Scientist: What stands out on this target's surface is a tryptophan. Both helices of the starting binder lean on it, with charged residues all around. Here are the two sequences.

Target, an N-acetyltransferase from Echinimonadaceae: MKIVRADLSHIDDLGELFDKYRQFYGQHGDLSTAKRFIRDRLWNEESVIFLVMSSSNQPAGFAQLYPTYSSVSMRRVWILNDVFIDPTYRASGYAKALLDKVVEFGGQSNALALKLAIAADNDAGKSLYESCGFSRISQFDHYTLRLDEGRIGK
Starting binder, a 63-residue minibinder: MITDEERAYATRKGRHLELMIAYLQRLIRNGDGVSDAEIASYIAKYNAKRRRFAEFLRRLRRR

The two are predicted to dock like this:
Amino acid sequence: MKIVRADLSHIDDLGELFDKYRQFYGQHGDLSTAKRFIRDRLWNEESVIFLVMSSSNQPAGFAQLYPTYSSVSMRRVWILNDVFIDPTYRASGYAKALLDKVVEFGGQSNALALKLAIAADNDAGKSLYESCGFSRISQFDHYTLRLDEGRIGK
Amino acid sequence: MITDEERAYATRKGRHLELMIAYLQRLIRNGDGVSDAEIASYIAKYNAKRRRFAEFLRRLRRR
Repeated sequence: MKIVRADLSHIDDLGELFDKYRQFYGQHGDLSTAKRFIRDRLWNEESVIFLVMSSSNQPAGFAQLYPTYSSVSMRRVWILNDVFIDPTYRASGYAKALLDKVVEFGGQSNALALKLAIAADNDAGKSLYESCGFSRISQFDHYTLRLDEGRIGK
Repeated sequence: MITDEERAYATRKGRHLELMIAYLQRLIRNGDGVSDAEIASYIAKYNAKRRRFAEFLRRLRRR
């Protein structure tokens, strides 16, 4: 397998993987929109994406990081927002290899931390991230206000 | 003096600008469902990035 930091030349492969990823989460497939989203993130340098290719040079998975900061520390922090391995390549060590590359990048970028959120019932994913050195933290509550379903009011 | 880190950054930015042009040329040739307004927006962002990169290189040369 080979893992590369993606650039604009990888939009087609990433678009296909991202479209599959979105469908895994219940979204309708739409390749052109998936490509546009990836294109805009890479075009504007708004994310860092790692792409894992199989030994037969097929796109097998990706990880996408969004930049943020710790204001108190005045340090870079990366949000590991998306991790996906095509089902065809699961149980082949691709996920761990991809995450090891992400951790290496975090260190090389002099970031304070990598942060992520994972579904509460995803025990396999939790175990994988812990094997990479992630620890669960619980000192913060997380709040969300939806803005796409109506006016903020009252 | 130009550090190894500054040189790597400049190389990465230069490559990104090259890929932006190559991708724009592909969009113009093939369409890919991208509107003229979207293409204009991509061009505008490319020009802004190119100008900032040129300014960065100019400041580096003066050091």

Colleague: That tryptophan is W43 of the target. In the starting design, the binder's H16, M20, Y23 and L24 on helix 1 and Y42 and K45 on helix 2 all touch it. Around it the target has arginines R36 and R39, and acids D7, D12, D40 and E45. Keep in mind that the structures and the rankings alike come from computation, not measurement, and either may be mistaken.

Scientist: Start with M20T+Y42W. The binder's M20 sits against the target's L8 and W43. Y42 touches R39, D40 and W43, with hydrogen bonds to R39 and D40 and one from its backbone to W43. What happens?

Colleague: The mutant ranks far lower, so the working design stays as it is. The model can't place the mutant reliably, so there are no new contacts to read. Threonine is smaller and more polar than methionine, and tryptophan is bulkier than tyrosine; either change may be at fault.

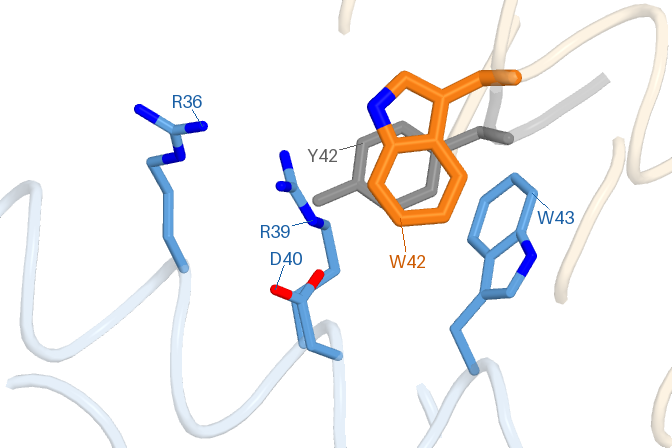
Close-up of Y42W, with the old side chain in gray, the new one in orange and the target's R36, R39, D40 and W43 in blue. In every panel, a dashed line is a polar contact in that particular model; the text goes by what most predictions agree on, which may be fewer bonds.

Scientist: Next, L19Y+E38T. L19, on helix 1, rests on the target's D7 and L8, while E38, on helix 2, forms a salt bridge with R36.

Colleague: This one is expected to be a much weaker binder, and it is not carried forward. Again no dependable placement emerges. Threonine has no charge to offer R36, which probably hurts, but the bulkier tyrosine could matter just as much.

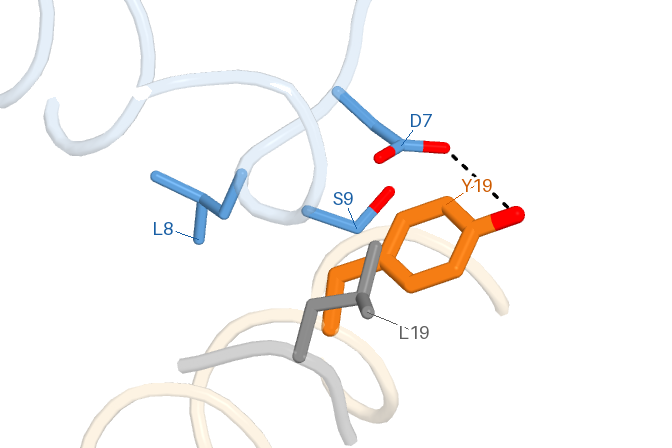
Close-up of L19Y beside the target's D7, L8 and S9.

Scientist: What if L19Y comes with K13D instead? K13 is on helix 1 and makes a salt bridge with the target's E45.

Colleague: Affinity is expected to fall sharply, and the working design is kept. The predicted pose is too uncertain to show what either new residue touches. An aspartate facing E45 would put two negative charges together, a likely problem, though L19Y is present in both of these poor mutants.

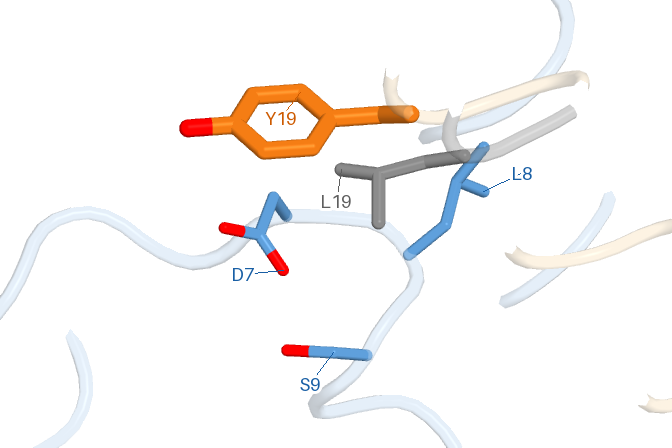
Close-up of L19Y, here paired with K13D, beside the target's D7, L8 and S9.

Scientist: Now two on helix 2: E38K+K45Q. E38 has its salt bridge with R36, and K45 lies on W43 and N44, with a hydrogen bond to N44.

Colleague: Far lower in the ranking, so it is set aside. The model gives no trustworthy contacts for it. Lysine at 38 would set a positive charge against the positive R36, which is a plausible cause; the share owed to K45Q can't be separated out.

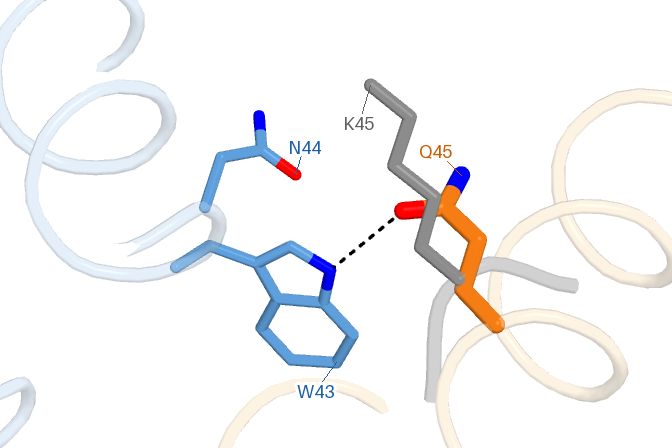
Close-up of K45Q with the target's W43 and N44.

Scientist: Consider K13Y+R15K, both on helix 1. K13 pairs with E45, and R15 has only a slight contact with D7.

Colleague: That mutant ranks lower, though this time the pose is readable, and the working design stands. Y13 rests against E45, but K15 holds on to nothing. Y42's backbone hydrogen bond to W43 and K49's salt bridge with E45 disappear too. Tyrosine is neutral, so it presumably can't replace lysine's charge next to E45.

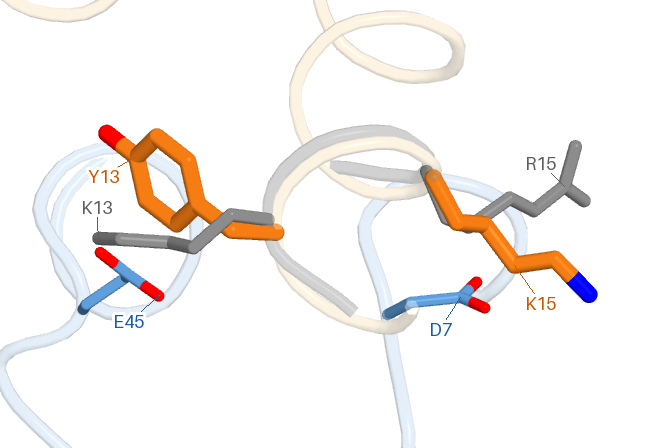
Close-up of K13Y and R15K with the target's D7 and E45.

Scientist: Then L24I+V34L. L24, on helix 1, touches W43. V34, in the loop between the helices, just grazes R39.

Colleague: The mutant is expected to be a stronger binder, and it becomes the working design. I24 still lies on W43, and L34 now makes a fuller contact with R39. Leucine is larger than valine, which may be why it covers R39 better, but the two mutations aren't tested apart.

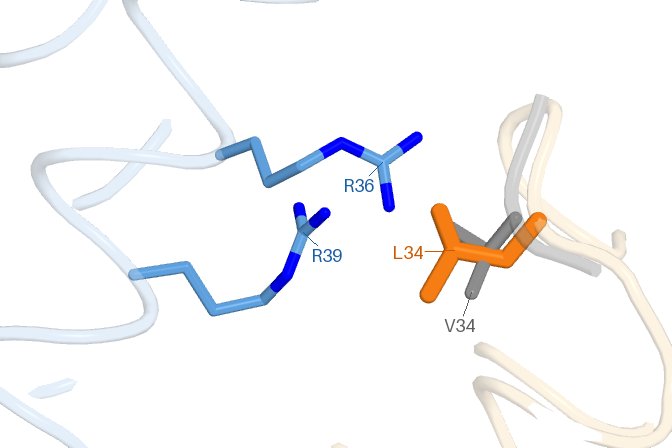
Close-up of V34L with the target's R36 and R39.

Scientist: From there, try E5R+L34I. The binder's E5, on helix 1, has a faint contact with the target's N110, and L34 covers R39.

Colleague: It ranks lower and is dropped. The binder's new R5 gains a hydrogen bond to N110, but I34 has only a light touch on R39. Y23 loses its hydrogen bond to R39, and Y42 loses both its contact with D40 and its backbone hydrogen bond to W43. One new bond at the edge seems not to make up for a looser center.

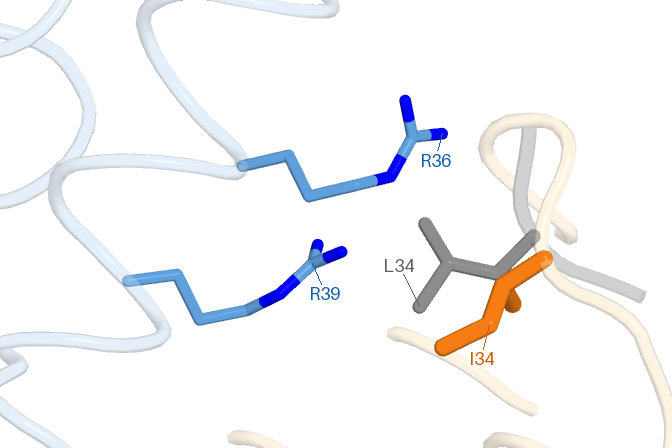
Close-up of L34I with the target's R36 and R39.

Scientist: And R12K+R15W on helix 1? The binder's R12 sits near the target's R5, positive beside positive. R15 now has a salt bridge with D7.

Colleague: Affinity is expected to drop steeply, so the working design is unchanged. There is no reliable pose to inspect. Tryptophan can't supply the positive charge that faces D7, which may be the larger fault, since R12K at least keeps its charge.

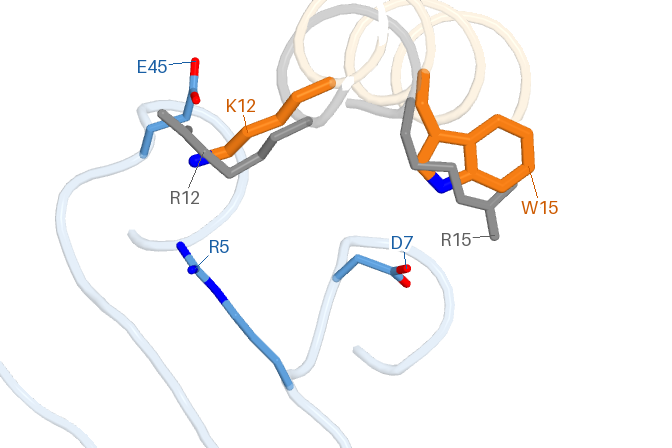
Close-up of R12K and R15W with the target's R5, D7 and E45.

Scientist: Take I24L+L34Q. I24 is on W43 and L34 on R39.

Colleague: Much lower in the ranking, and not kept. L24 still touches W43, but Q34 only skims R36 and R39, and Y23's hydrogen bond to R39 is gone. Polar glutamine probably gives up the greasy cover that leucine provides, although the return to leucine at 24 may contribute.

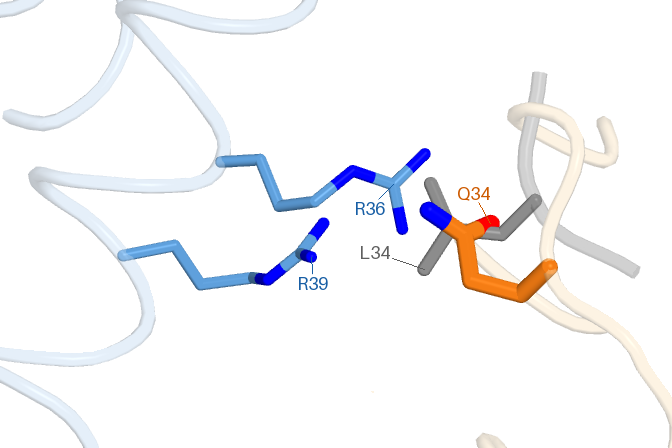
Close-up of L34Q with the target's R36 and R39.

Scientist: Y23E+K49A is a bolder pair. Y23, on helix 1, touches I11, R39 and W43 and hydrogen-bonds to R39. K49, on helix 2, touches N44 and has a salt bridge with E45.

Colleague: It ranks higher and is the new working design. E23 keeps all three neighbors and forms a salt bridge with R39, while A49 reaches nothing. L27 now covers R39, though L34 leaves it, and Y42 loses its hydrogen bond to R39 and its contact with D40. A negative charge suits the positive R39, which likely helps. The salt bridge lost at 49 evidently doesn't prevent the gain.

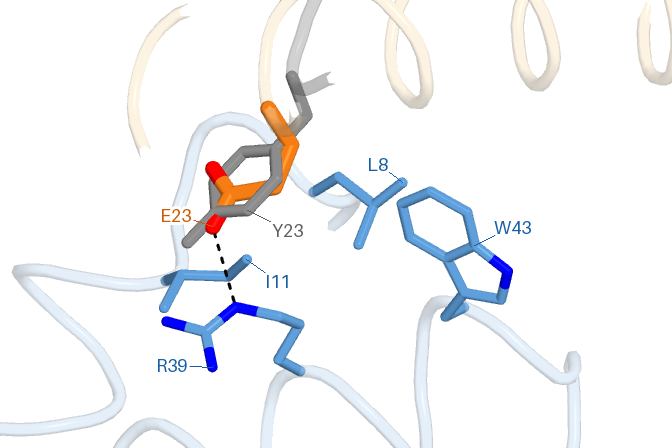
Close-up of Y23E with the target's L8, I11, R39 and W43.

Scientist: Now D4P+E38D. D4, near the start of helix 1, touches nothing on the target, and E38 has drifted to a slight contact with R36.

Colleague: The ranking hardly moves, so the working design stays. D38 forms a salt bridge with R36, P4 is still away from the target, and Y46 on helix 2 loses its contact with W43. Aspartate carries the same charge as glutamate, which fits the small effect.

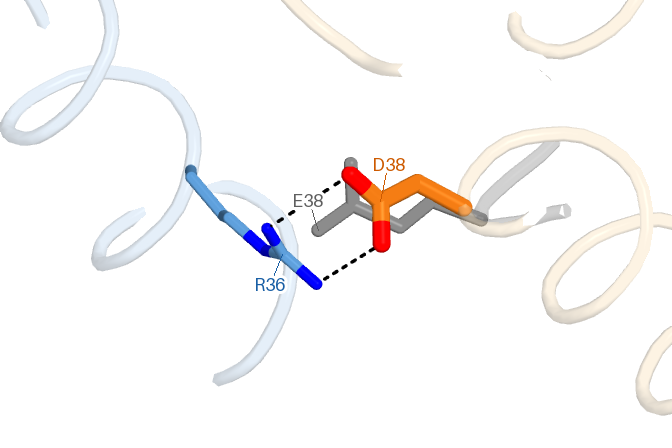
Close-up of E38D, here paired with D4P, with the target's R36.

Scientist: Does E38D do any better with R58E? R58, far along helix 2, has no target contact.

Colleague: No real change in expected affinity, and nothing is carried forward. D38 again pairs with R36, but G33 in the loop loses its backbone hydrogen bond to that same arginine. E58 touches nothing. With two different partners, then, the shorter acid at 38 looks roughly neutral.

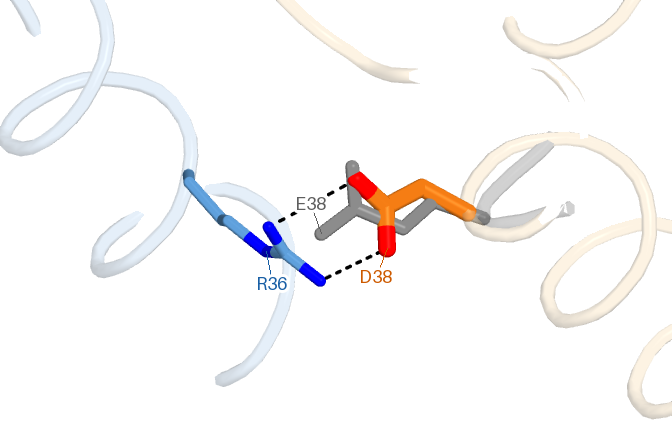
Close-up of E38D, here paired with R58E, with the target's R36.

Scientist: G31P+R51E looks remote. G31 is in the loop, R51 is on helix 2, and neither touches the target.

Colleague: Even so, the mutant is expected to enhance affinity, and it becomes the working design. P31 and E51 make no contacts either. R26 is no longer crowded by the like-charged K35, and D32 loses a salt bridge with R39. The contacts don't really explain the gain.

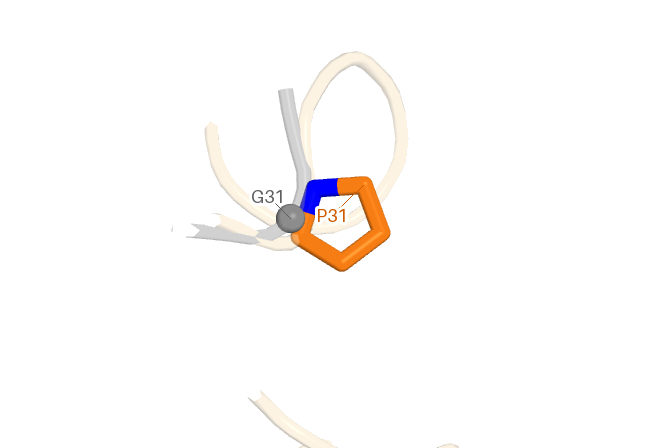
Close-up of G31P, with no target residue close enough to be drawn.

Scientist: What about L19R+K45L? L19 still rests on D7 and L8, and K45 on W43.

Colleague: This is expected to be a weaker binder, so it is passed over. R19 touches D7, L8 and S9 and adds a salt bridge with D7, L45 stays on W43, and D32 regains its salt bridge with R39. Y46, however, leaves W43. The added charge pairs don't bring a gain, and the contacts don't say which mutation costs more.

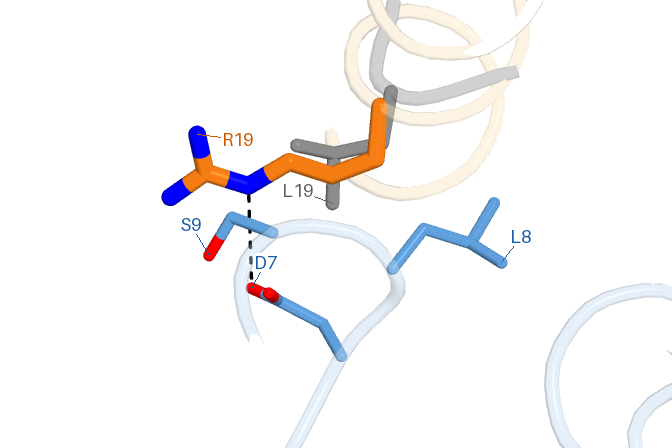
Close-up of L19R with the target's D7, L8 and S9.

Scientist: Then E23R+L34I. E23 touches I11, R39 and W43, with its salt bridge to R39, and L34 now lies on R36.

Colleague: Expected affinity is reduced severely, and the working design remains. No dependable pose comes out. Arginine at 23 would bring a positive charge up to the positive R39, a likely reason, with L34I possibly adding to it.

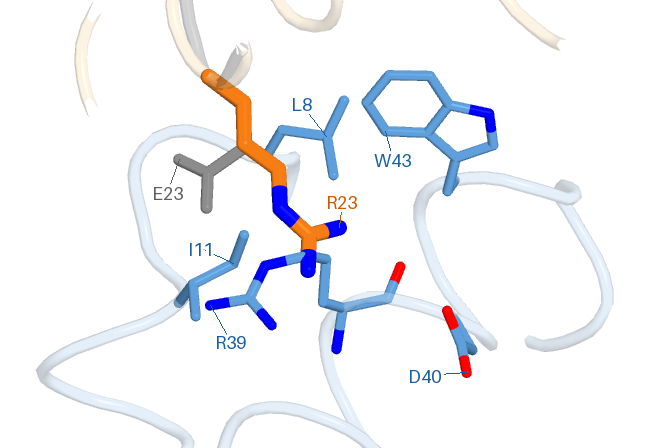
Close-up of E23R, laid onto the earlier design's pose, with the target's L8, I11, R39, D40 and W43.

Scientist: Y9E+A22I changes two helix 1 residues that touch nothing on the target. Does it matter?

Colleague: Barely: it ranks about level, and the working design is kept. E9 and I22 have no target contacts. Elsewhere D32 gains a hydrogen bond to the target's S32, while K13 loses its salt bridge with E45 and Y46 its contact with W43. Those shifts may simply offset one another.

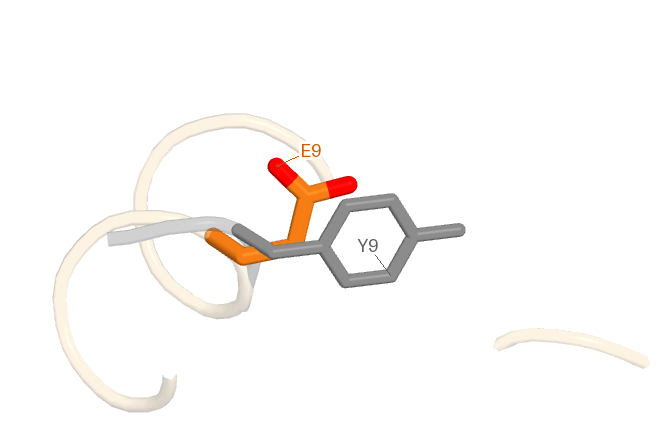
Close-up of Y9E, with no target residue close enough to be drawn.

Scientist: And E23Q+Y42L? E23 is as before, and Y42 touches R39 and W43 and hydrogen-bonds to D40.

Colleague: It ranks far lower and is rejected. Q23's side chain hydrogen-bonds to the backbone of L8 and still touches I11 and W43, but it lets go of R39. L42 keeps W43, with a backbone hydrogen bond to it, yet loses R39 and D40. K45 picks up N44, and Y46 leaves W43. Glutamine has no charge and leucine no polar group, so both probably weaken the hold on this polar patch.

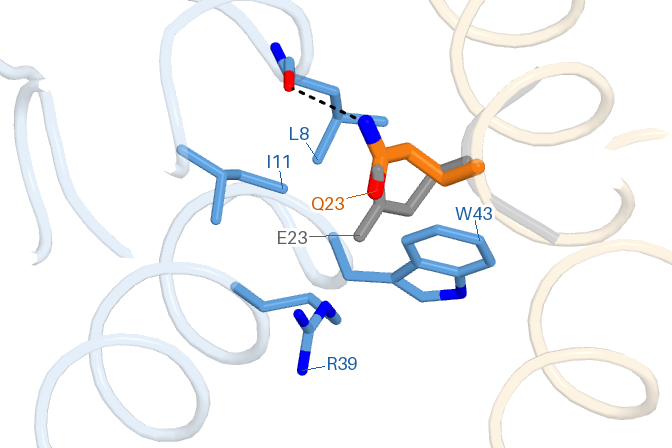
Close-up of E23Q with the target's L8, I11, R39 and W43.

Scientist: So which design comes out on top?

Colleague: The one carrying L24I+V34L+Y23E+K49A+G31P+R51E. It ranks far higher than the start, and its modelled interface is confident.

Final binder: MITDEERAYATRKGRHLELMIAEIQRLIRNPDGLSDAEIASYIAKYNAARERFAEFLRRLRRR

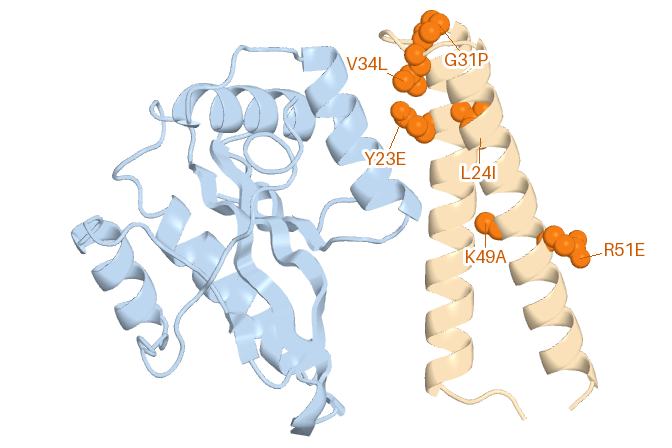
The whole final complex, with the target in pale blue, the binder in pale orange and the side chains that differ from the start as orange spheres.

Scientist: What does this target want from a binder, then?

Colleague: Every mutant here changes two residues, so each lesson is a leaning, not a proof. Around W43, the predictions favor a close cover from both helices: H16, M20, E23 and I24 on the first, Y42, K45 and Y46 on the second. Y42 looks best left as tyrosine, aromatic for W43 and polar for D40, since the mutants with tryptophan or leucine there both fall far. K45 also seems worth keeping, as glutamine and leucine each appear in poorer mutants.

The target's arginines favor acids. At 23, glutamate facing R39 is in the better mutant, while glutamine and arginine are in much worse ones. At 38, glutamate or aspartate suits R36, whereas threonine and lysine go with steep losses.

The target's acids favor the opposite charge: R12 and K13 pair with E45 in the final model, and R26 with D12. Aspartate or tyrosine at 13 accompanies a loss, and so does replacing R15, which lies near D7 in some of the models.

Greasy contacts matter too. Leucine is favored at 19, over tyrosine or arginine, and at 34, over isoleucine or glutamine. What to avoid, then, is a like charge against R36, R39 or E45, a neutral residue where a charge pair is working, and an extra bond at the edge bought by loosening the center. Positions away from the target can still matter, as G31P+R51E suggests, but these contacts can't say why.